The target is thymidylate synthase from Erythrobacteraceae, possibly a single domain of it.

Target sequence: MDSETVIARNEDIVAREVGGETVLLDLQGGTYYGLNEVGGRIWAMLETDSHSIAAICDVLETEFDAARGELEADVKALTADLKENGLVSLTG

Starting nanobody, numbered sequentially along the chain: QVQLVETGGGSVQAGDSLTLSCAASERVDSFARMGWYRQVPGKEREPVAALGKSGSLMNYADSVEGRFTISRDNAKNTMYLRMSSLKPEDTAVYYCAANLEPSEDGSFDYWGQGTQVTVSS

Modelled complex:
């Protein structure tokens, strides 16, 4: 997985914001997930289109006070978590 | 060798809140997965909440959704379970658990000794 990897939401995932956190429901398995503020922002970016890790980091770098290298590591780790749980698909 | 120590258990009334802490001998951001389980006497240990390596994705048992929040604080090297709107049904021994490496069968390698939570009606 590298910065050109493209991330897209899988189908049948419903999202809802509660108290600054995003709650996801996987309709196929009935499993509930939570995303913190940064994770919720990433999830929101994927609502209308897929994005590469680099594109996600470009946006986050303008919105959060963190070094680019840390953002890339965090986005890659979250992407792996999301894929492992069947919430996103990766291409590229 | 990883050591996990739970604190914060106790006796409370229904509707109260309580926060459990899990201190780890390794950095909490180095684990592939951490989580909380609970066990009622005579029943099998059941999952409550889990946190992925990113610290940004959490999953919860249906019975606690909306009431419990798992989190971690890398600076304090601690994982937390914030429990609100507690019910008598939440009475159990709560365990923290962790893996250093991913596990395909969902099992955990390291466990704490547990902390008792008792919720009175």
């Amino acid at each position: 997985m590298d910065s050109e990897t493209v991330i897209a939401r899988n189908e049948d995932i419903v999202a809802r914001e509660v108290g600054g956190e995003t709650v996801l429901l996987d309709l196929q398995g009935g499993t509930y997930y939570g995303l913190n503020e940064v994770g919720g922002r990433i999830w929101a970016m994927l609502e209308t289109d897929s994005h590469s890790i680099a594109a996600i980091c470009d946006v986050l770098e303008t919105e959060f006070d963190a070094a680019r290298g840390e953002l890339e590591a965090d986005v890659k780790a979250l992407t792996a978590d999301l894929k492992e749980n069947g919430l996103v698909s990766l291409t590229g | 060798q990883v050591q996990l120590v739970e604190t914060g258990g106790g006796s409370v009334q229904a509707g109260d809140s309580l926060t459990l802490s899990c201190a780890a001998s390794e950095r909490v951001d180095s684990f592939a997965r951490m989580g909380w389980y609970r066990q009622v006497p005579g029943k099998e240990r059941e999952p409550v909440a889990a946190l992925g390596k990113s610290g940004s994705l959490m999953n919860y048992a249906d019975s606690v959704e909306g009431r419990f929040t798992i989190s971690r604080d890398n600076a304090k090297n601690t994982m937390y379970l914030r429990m609100s709107s507690l019910k008598p049904e939440d009475t159990a021994v709560y365990y923290c658990a962790a893996n250093l490496e991913p596990s395909e069968d969902g099992s955990f390698d390291y466990w704490g000794q547990g902390t008792q939570v008792t919720v009175s009606s």

All structures and binding effects described here are computed, and none is measured.

The first mutant changes Asn59 to Lys in the binder's CDR2 loop, and is predicted to improve binding greatly. Asn59 touches only the target's Tyr33, while the longer lysine lies across both Thr31 and Tyr33, probably covering more of that strand. The binder's Arg33 also gains a salt bridge to target Glu84. This mutant becomes the parent sequence, the one that further swaps are made in and compared with.

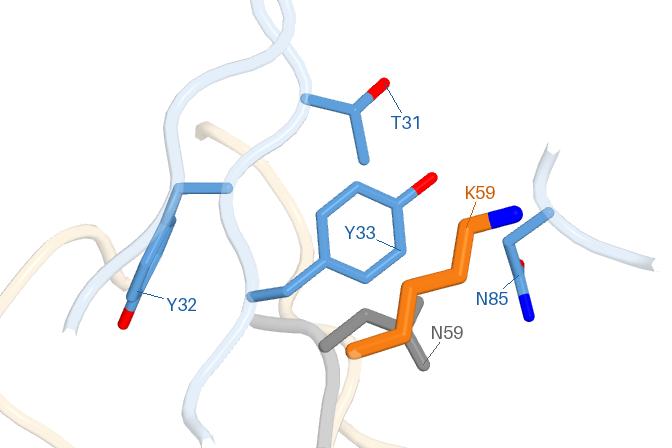
Asn59 to Lys beside target Thr31, Tyr33 and Asn85, with the old side chain gray, the new one orange and target residues blue. Throughout, dashed lines are the polar contacts of just the one model drawn; the text follows the consensus of the predictions, so the two can differ.

Changing Gly52 to Ser, also in CDR2, is expected to hurt. Glycine only grazes Asp81 on the target's helix, and serine hydrogen-bonds to it. However, the binder's Ser54 loses its backbone bond to Asp81 and its contact with target Leu78, and the Arg33 salt bridge disappears. The new bond may not repay these losses.

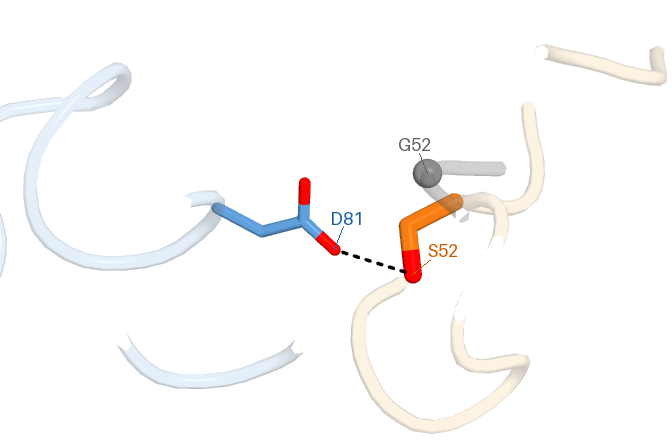
Gly52 to Ser, with target Asp81.

Gly52 to Asn ranks higher than the parent sequence. Asparagine also hydrogen-bonds to target Asp81, and the binder's Lys59 gains a bond to target Asn85. The salt bridge is again lost, along with Ser54's packing against the target helix. Perhaps the longer amide reaches the carboxylate with less disturbance than serine does. Asn52 is carried forward.

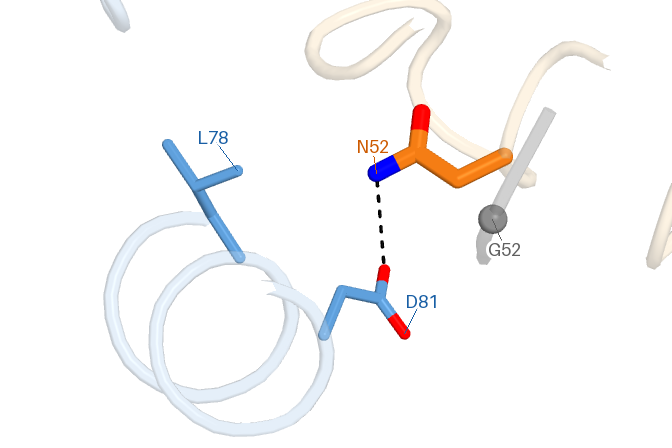
Gly52 to Asn, with target Leu78 and Asp81.

A double mutant, Gly55 to Ile with Ser56 to Ile, is predicted to be very harmful. In the parent sequence, these CDR2 residues sit by target Asn36: Gly55 brushes it, while Ser56 bonds to its backbone and touches target Leu78. With two bulky, branched side chains here, no reliable binding arrangement emerges, and their effects cannot be separated.

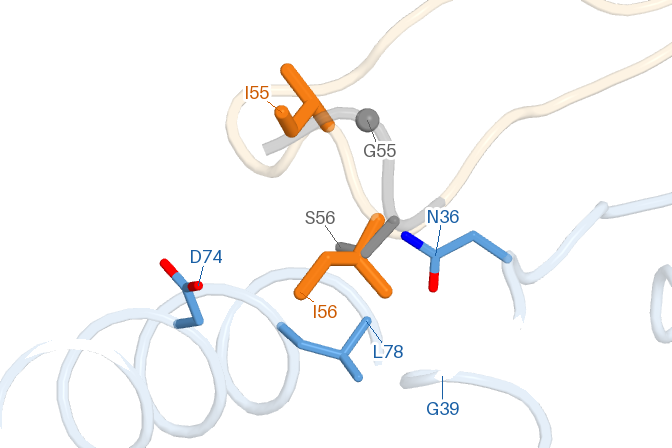
Gly55 to Ile and Ser56 to Ile, with target Asn36, Asp74 and Leu78.

Asn52 to Thr is computed to be strongly unfavorable. Threonine keeps the hydrogen bond to target Asp81, and the binder even adds bonds from Ser54 to Asp81 and from Ser56 to target Asn36. The contacts do not explain the drop, although both short hydroxyl side chains have now fared worse here than the amide.

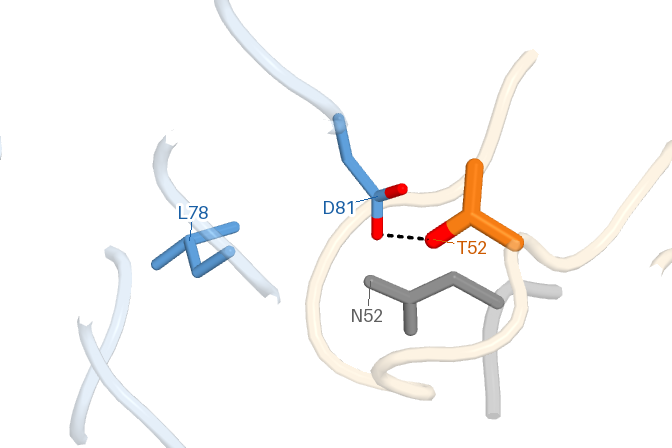
Asn52 to Thr, with target Leu78 and Asp81.

Ser56 to Tyr ranks far lower. The backbone bond to target Asn36 survives, and the ring touches Asn36, Val38, Asp74 and Leu78 on the target, with a hydrogen bond to Asp74. Added contacts need not mean a better fit, and the ring may be too large for this part of the loop.

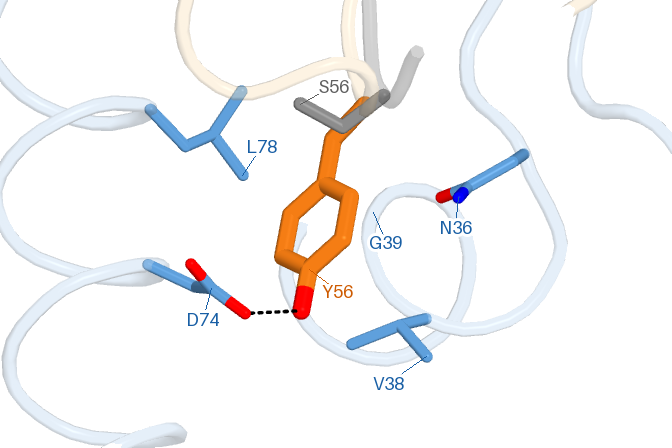
Ser56 to Tyr, with target Asn36, Val38, Asp74 and Leu78.

Gly55 to His is predicted to be harmless, with no real gain either. Like glycine, histidine makes only glancing contact with target Asn36, which suggests that its ring stays clear of the interface. The parent sequence keeps Gly55.

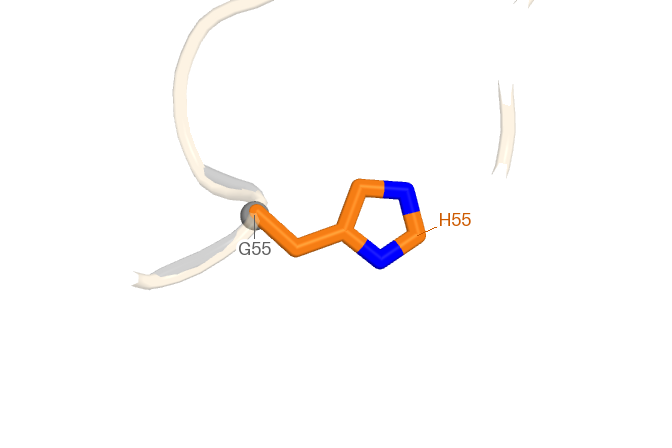
Gly55 to His, with no target residue near enough to draw.

Leu57 to Val, in CDR2, is predicted to impair binding severely. Leucine sits between the target's strand and helix, against Tyr33, Asp81 and Leu82. The valine mutant has no dependable docked structure, plausibly because the shorter side chain cannot fill this largely hydrophobic pocket.

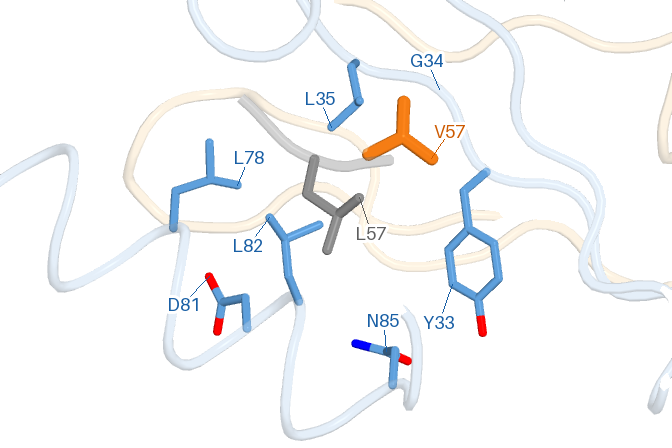
Leu57 to Val, laid onto the earlier pose, with target Tyr33, Leu35, Leu78 and Leu82.

Ser56 to Asp is expected to hurt badly. The backbone bond to target Asn36 remains, but the contact with Leu78 goes, and the new carboxylate lies close to target Asp81. Repulsion between the two negative charges is a likely cause, and the binder shifts on the target.

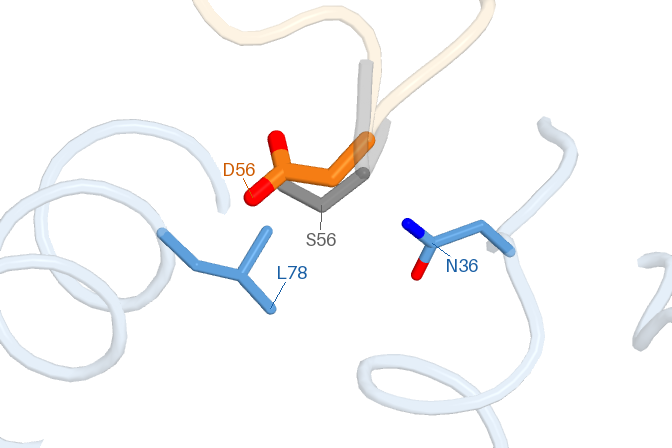
Ser56 to Asp, with target Asn36 and Leu78.

Pairing Leu57 to Ile with Lys59 to Gly ranks far lower. One swap reshapes the side chain in the pocket, and the other removes the one that covers target Thr31 and Tyr33 and bonds to Asn85. No convincing complex is predicted, and either swap could be responsible.

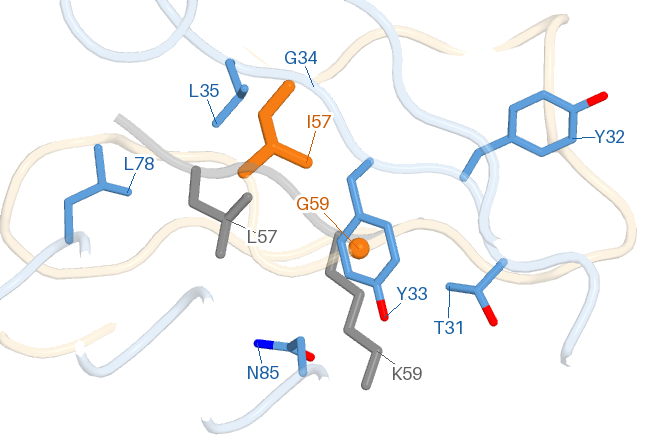
Leu57 to Ile and Lys59 to Gly, laid onto the earlier pose, with target Thr31, Tyr33, Leu35 and Asn85.

On its own, Leu57 to Ile is computed to be highly unfavorable. Isoleucine reaches target Leu35 and Leu78 but leaves Tyr33. The binder's Tyr60 also loses Tyr33, and its Ser56 loses Leu78. Isoleucine and valine both branch next to the backbone, so shape seems to matter here as well as hydrophobicity.

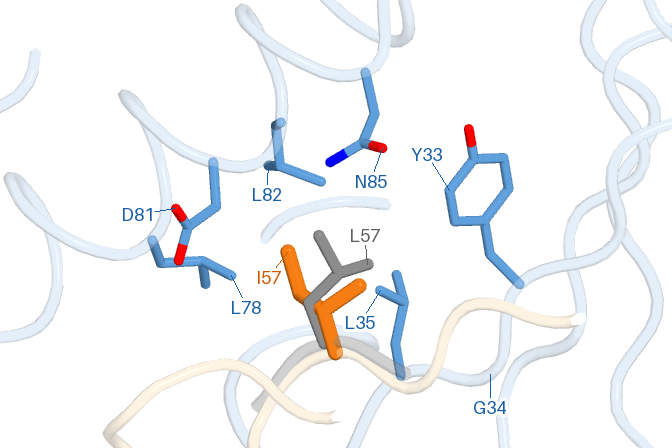
Leu57 to Ile, with target Tyr33, Leu35, Leu78 and Leu82.

Ser56 to Val is predicted to impair binding sharply. Valine keeps the backbone bond to target Asn36 and the contact with Leu78, and also leans against Asn36. No lost contact accounts for the result, though a branched, nonpolar group may suit this turn poorly.

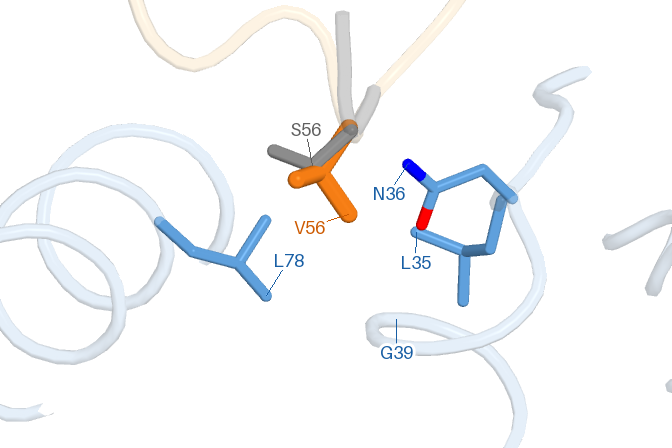
Ser56 to Val, with target Asn36 and Leu78.

Met58 to Tyr, in CDR2, ranks much lower. Both residues pair their backbone with target Gly34, but only methionine also touches Leu35. The binder's Tyr60 loses its contact with target Tyr33 too. A flexible chain probably settles along this strand more easily than a rigid ring.

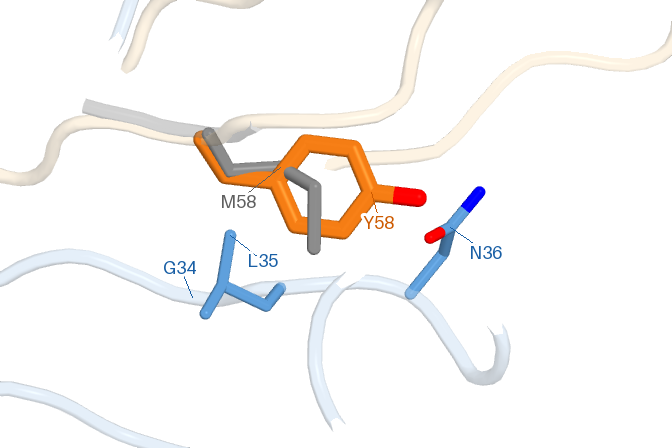
Met58 to Tyr, with target Gly34 and Leu35.

Two CDR2 swaps together, Lys53 to Met and Gly55 to Thr, are predicted to be helpful. Position 53 has no consistent target contact before or after. Thr55 nestles against Ala77, Leu78 and Asp81 of the target helix and hydrogen-bonds to Asp81. The binder's Ser56 gives up Leu78 and its backbone bond to target Asn36, and now simply rests against Asn36. The contacts point toward threonine, but neither swap is tested alone. Both enter the parent sequence.

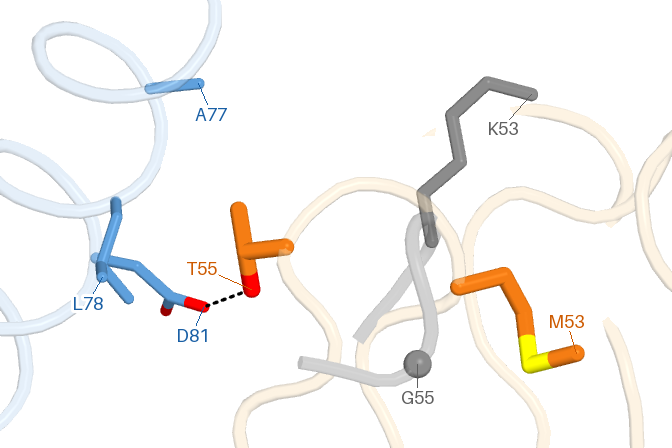
Lys53 to Met and Gly55 to Thr, with the old binder laid onto the new pose, beside target Ala77, Leu78 and Asp81.

Ser56 to Asn is expected to make little difference. Either residue touches only target Asn36, so a modest, uncharged polar side chain seems acceptable in the rearranged loop. Ser56 stays.

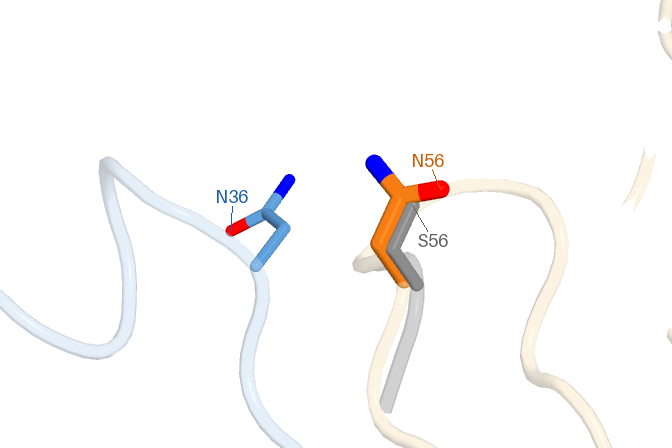
Ser56 to Asn, with target Asn36.

Thr55 to Ile is predicted to be very harmful, leaving no trustworthy model of the complex. Isoleucine is larger and lacks a hydroxyl for target Asp81, so it may crowd the helix at Ala77 and Leu78. Size alone is not the explanation, since histidine was tolerated here in an earlier parent sequence, where it hardly met the target.

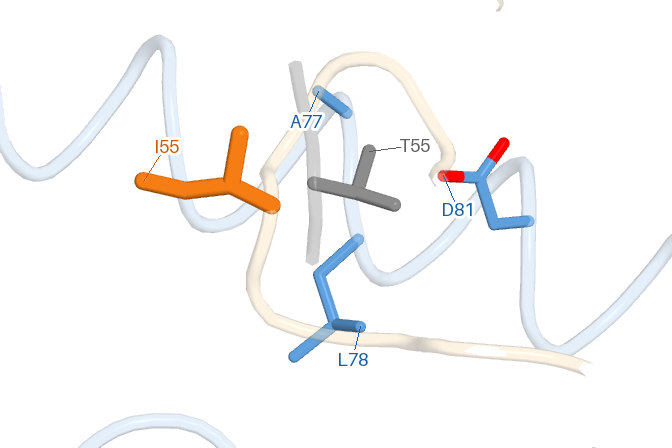
Thr55 to Ile, with target Ala77, Leu78 and Asp81.

Leu57 to Phe is computed to be favorable. The ring keeps leucine's contacts with target Tyr33, Asp81 and Leu82 and adds Leu35, Leu78, Asn85 and Leu87, apparently filling the pocket more completely. The binder's Lys59 now lies against target Asn85, and its framework Asp62 hydrogen-bonds to target Thr31. Thr55 loses its hold on Asp81, so that bond appears dispensable. Phe57 is kept.

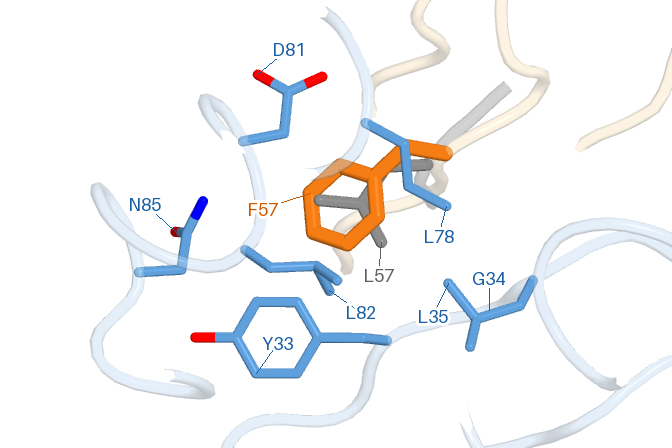
Leu57 to Phe, with target Tyr33, Leu35, Leu78, Leu82 and Asn85.

Asn52 to His combined with Phe57 to Leu ranks far lower. Histidine still hydrogen-bonds to target Asp81, but leucine touches only Tyr33 and Asp81 in the pocket. The binder's Arg33 loses a salt bridge to Asp81, and its Tyr60 parts from Tyr33. The drop is larger than the earlier gain from phenylalanine, suggesting that histidine adds a cost, though it is never tested alone.

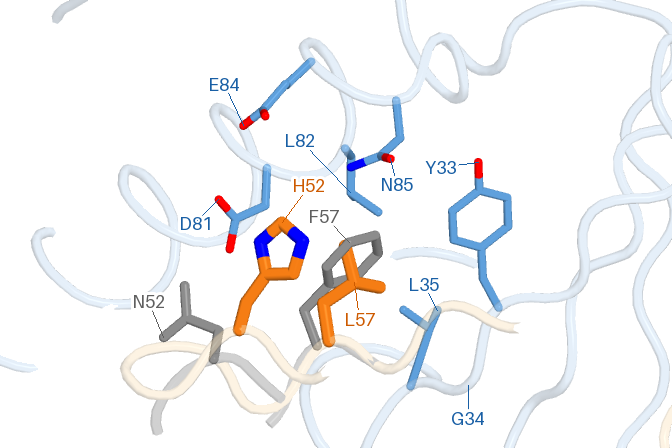
Asn52 to His and Phe57 to Leu, with target Tyr33, Asp81 and Leu82.

The best design overall carries Asn52, Met53, Thr55, Phe57 and Lys59. It is predicted to bind far better than the starting nanobody, with a confidently modelled interface.

Final sequence: QVQLVETGGGSVQAGDSLTLSCAASERVDSFARMGWYRQVPGKEREPVAALNMSTSFMKYADSVEGRFTISRDNAKNTMYLRMSSLKPEDTAVYYCAANLEPSEDGSFDYWGQGTQVTVSS

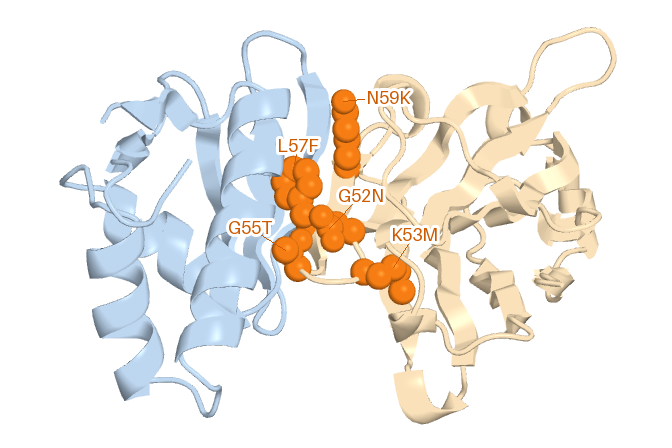
The final complex, with the target pale blue, the binder pale orange and the changed side chains as orange spheres.

Against this target, the predictions favor a CDR2 loop that fills the hydrophobic pocket between strand and helix while pairing with the strand's edge. At binder position 57, phenylalanine does best among the residues tried, against target Tyr33, Leu35, Leu78, Leu82 and Leu87. The binder's Met58 and framework Tyr60 supply backbone bonds to target Gly34 and Tyr32, and a long lysine at 59 spans Tyr33 and Asn85. Target Asp81 is met by an amide at binder position 52 and a positive charge from Arg33 in CDR1. Threonine at 55 suits the helix surface, and position 56 prefers a small, uncharged polar residue.

The predictions argue against valine or isoleucine at 57, isoleucine at 55, serine or threonine at 52, and tyrosine at 58. At 56, they disfavor bulky or branched hydrophobic side chains, and a negative charge that approaches target Asp81.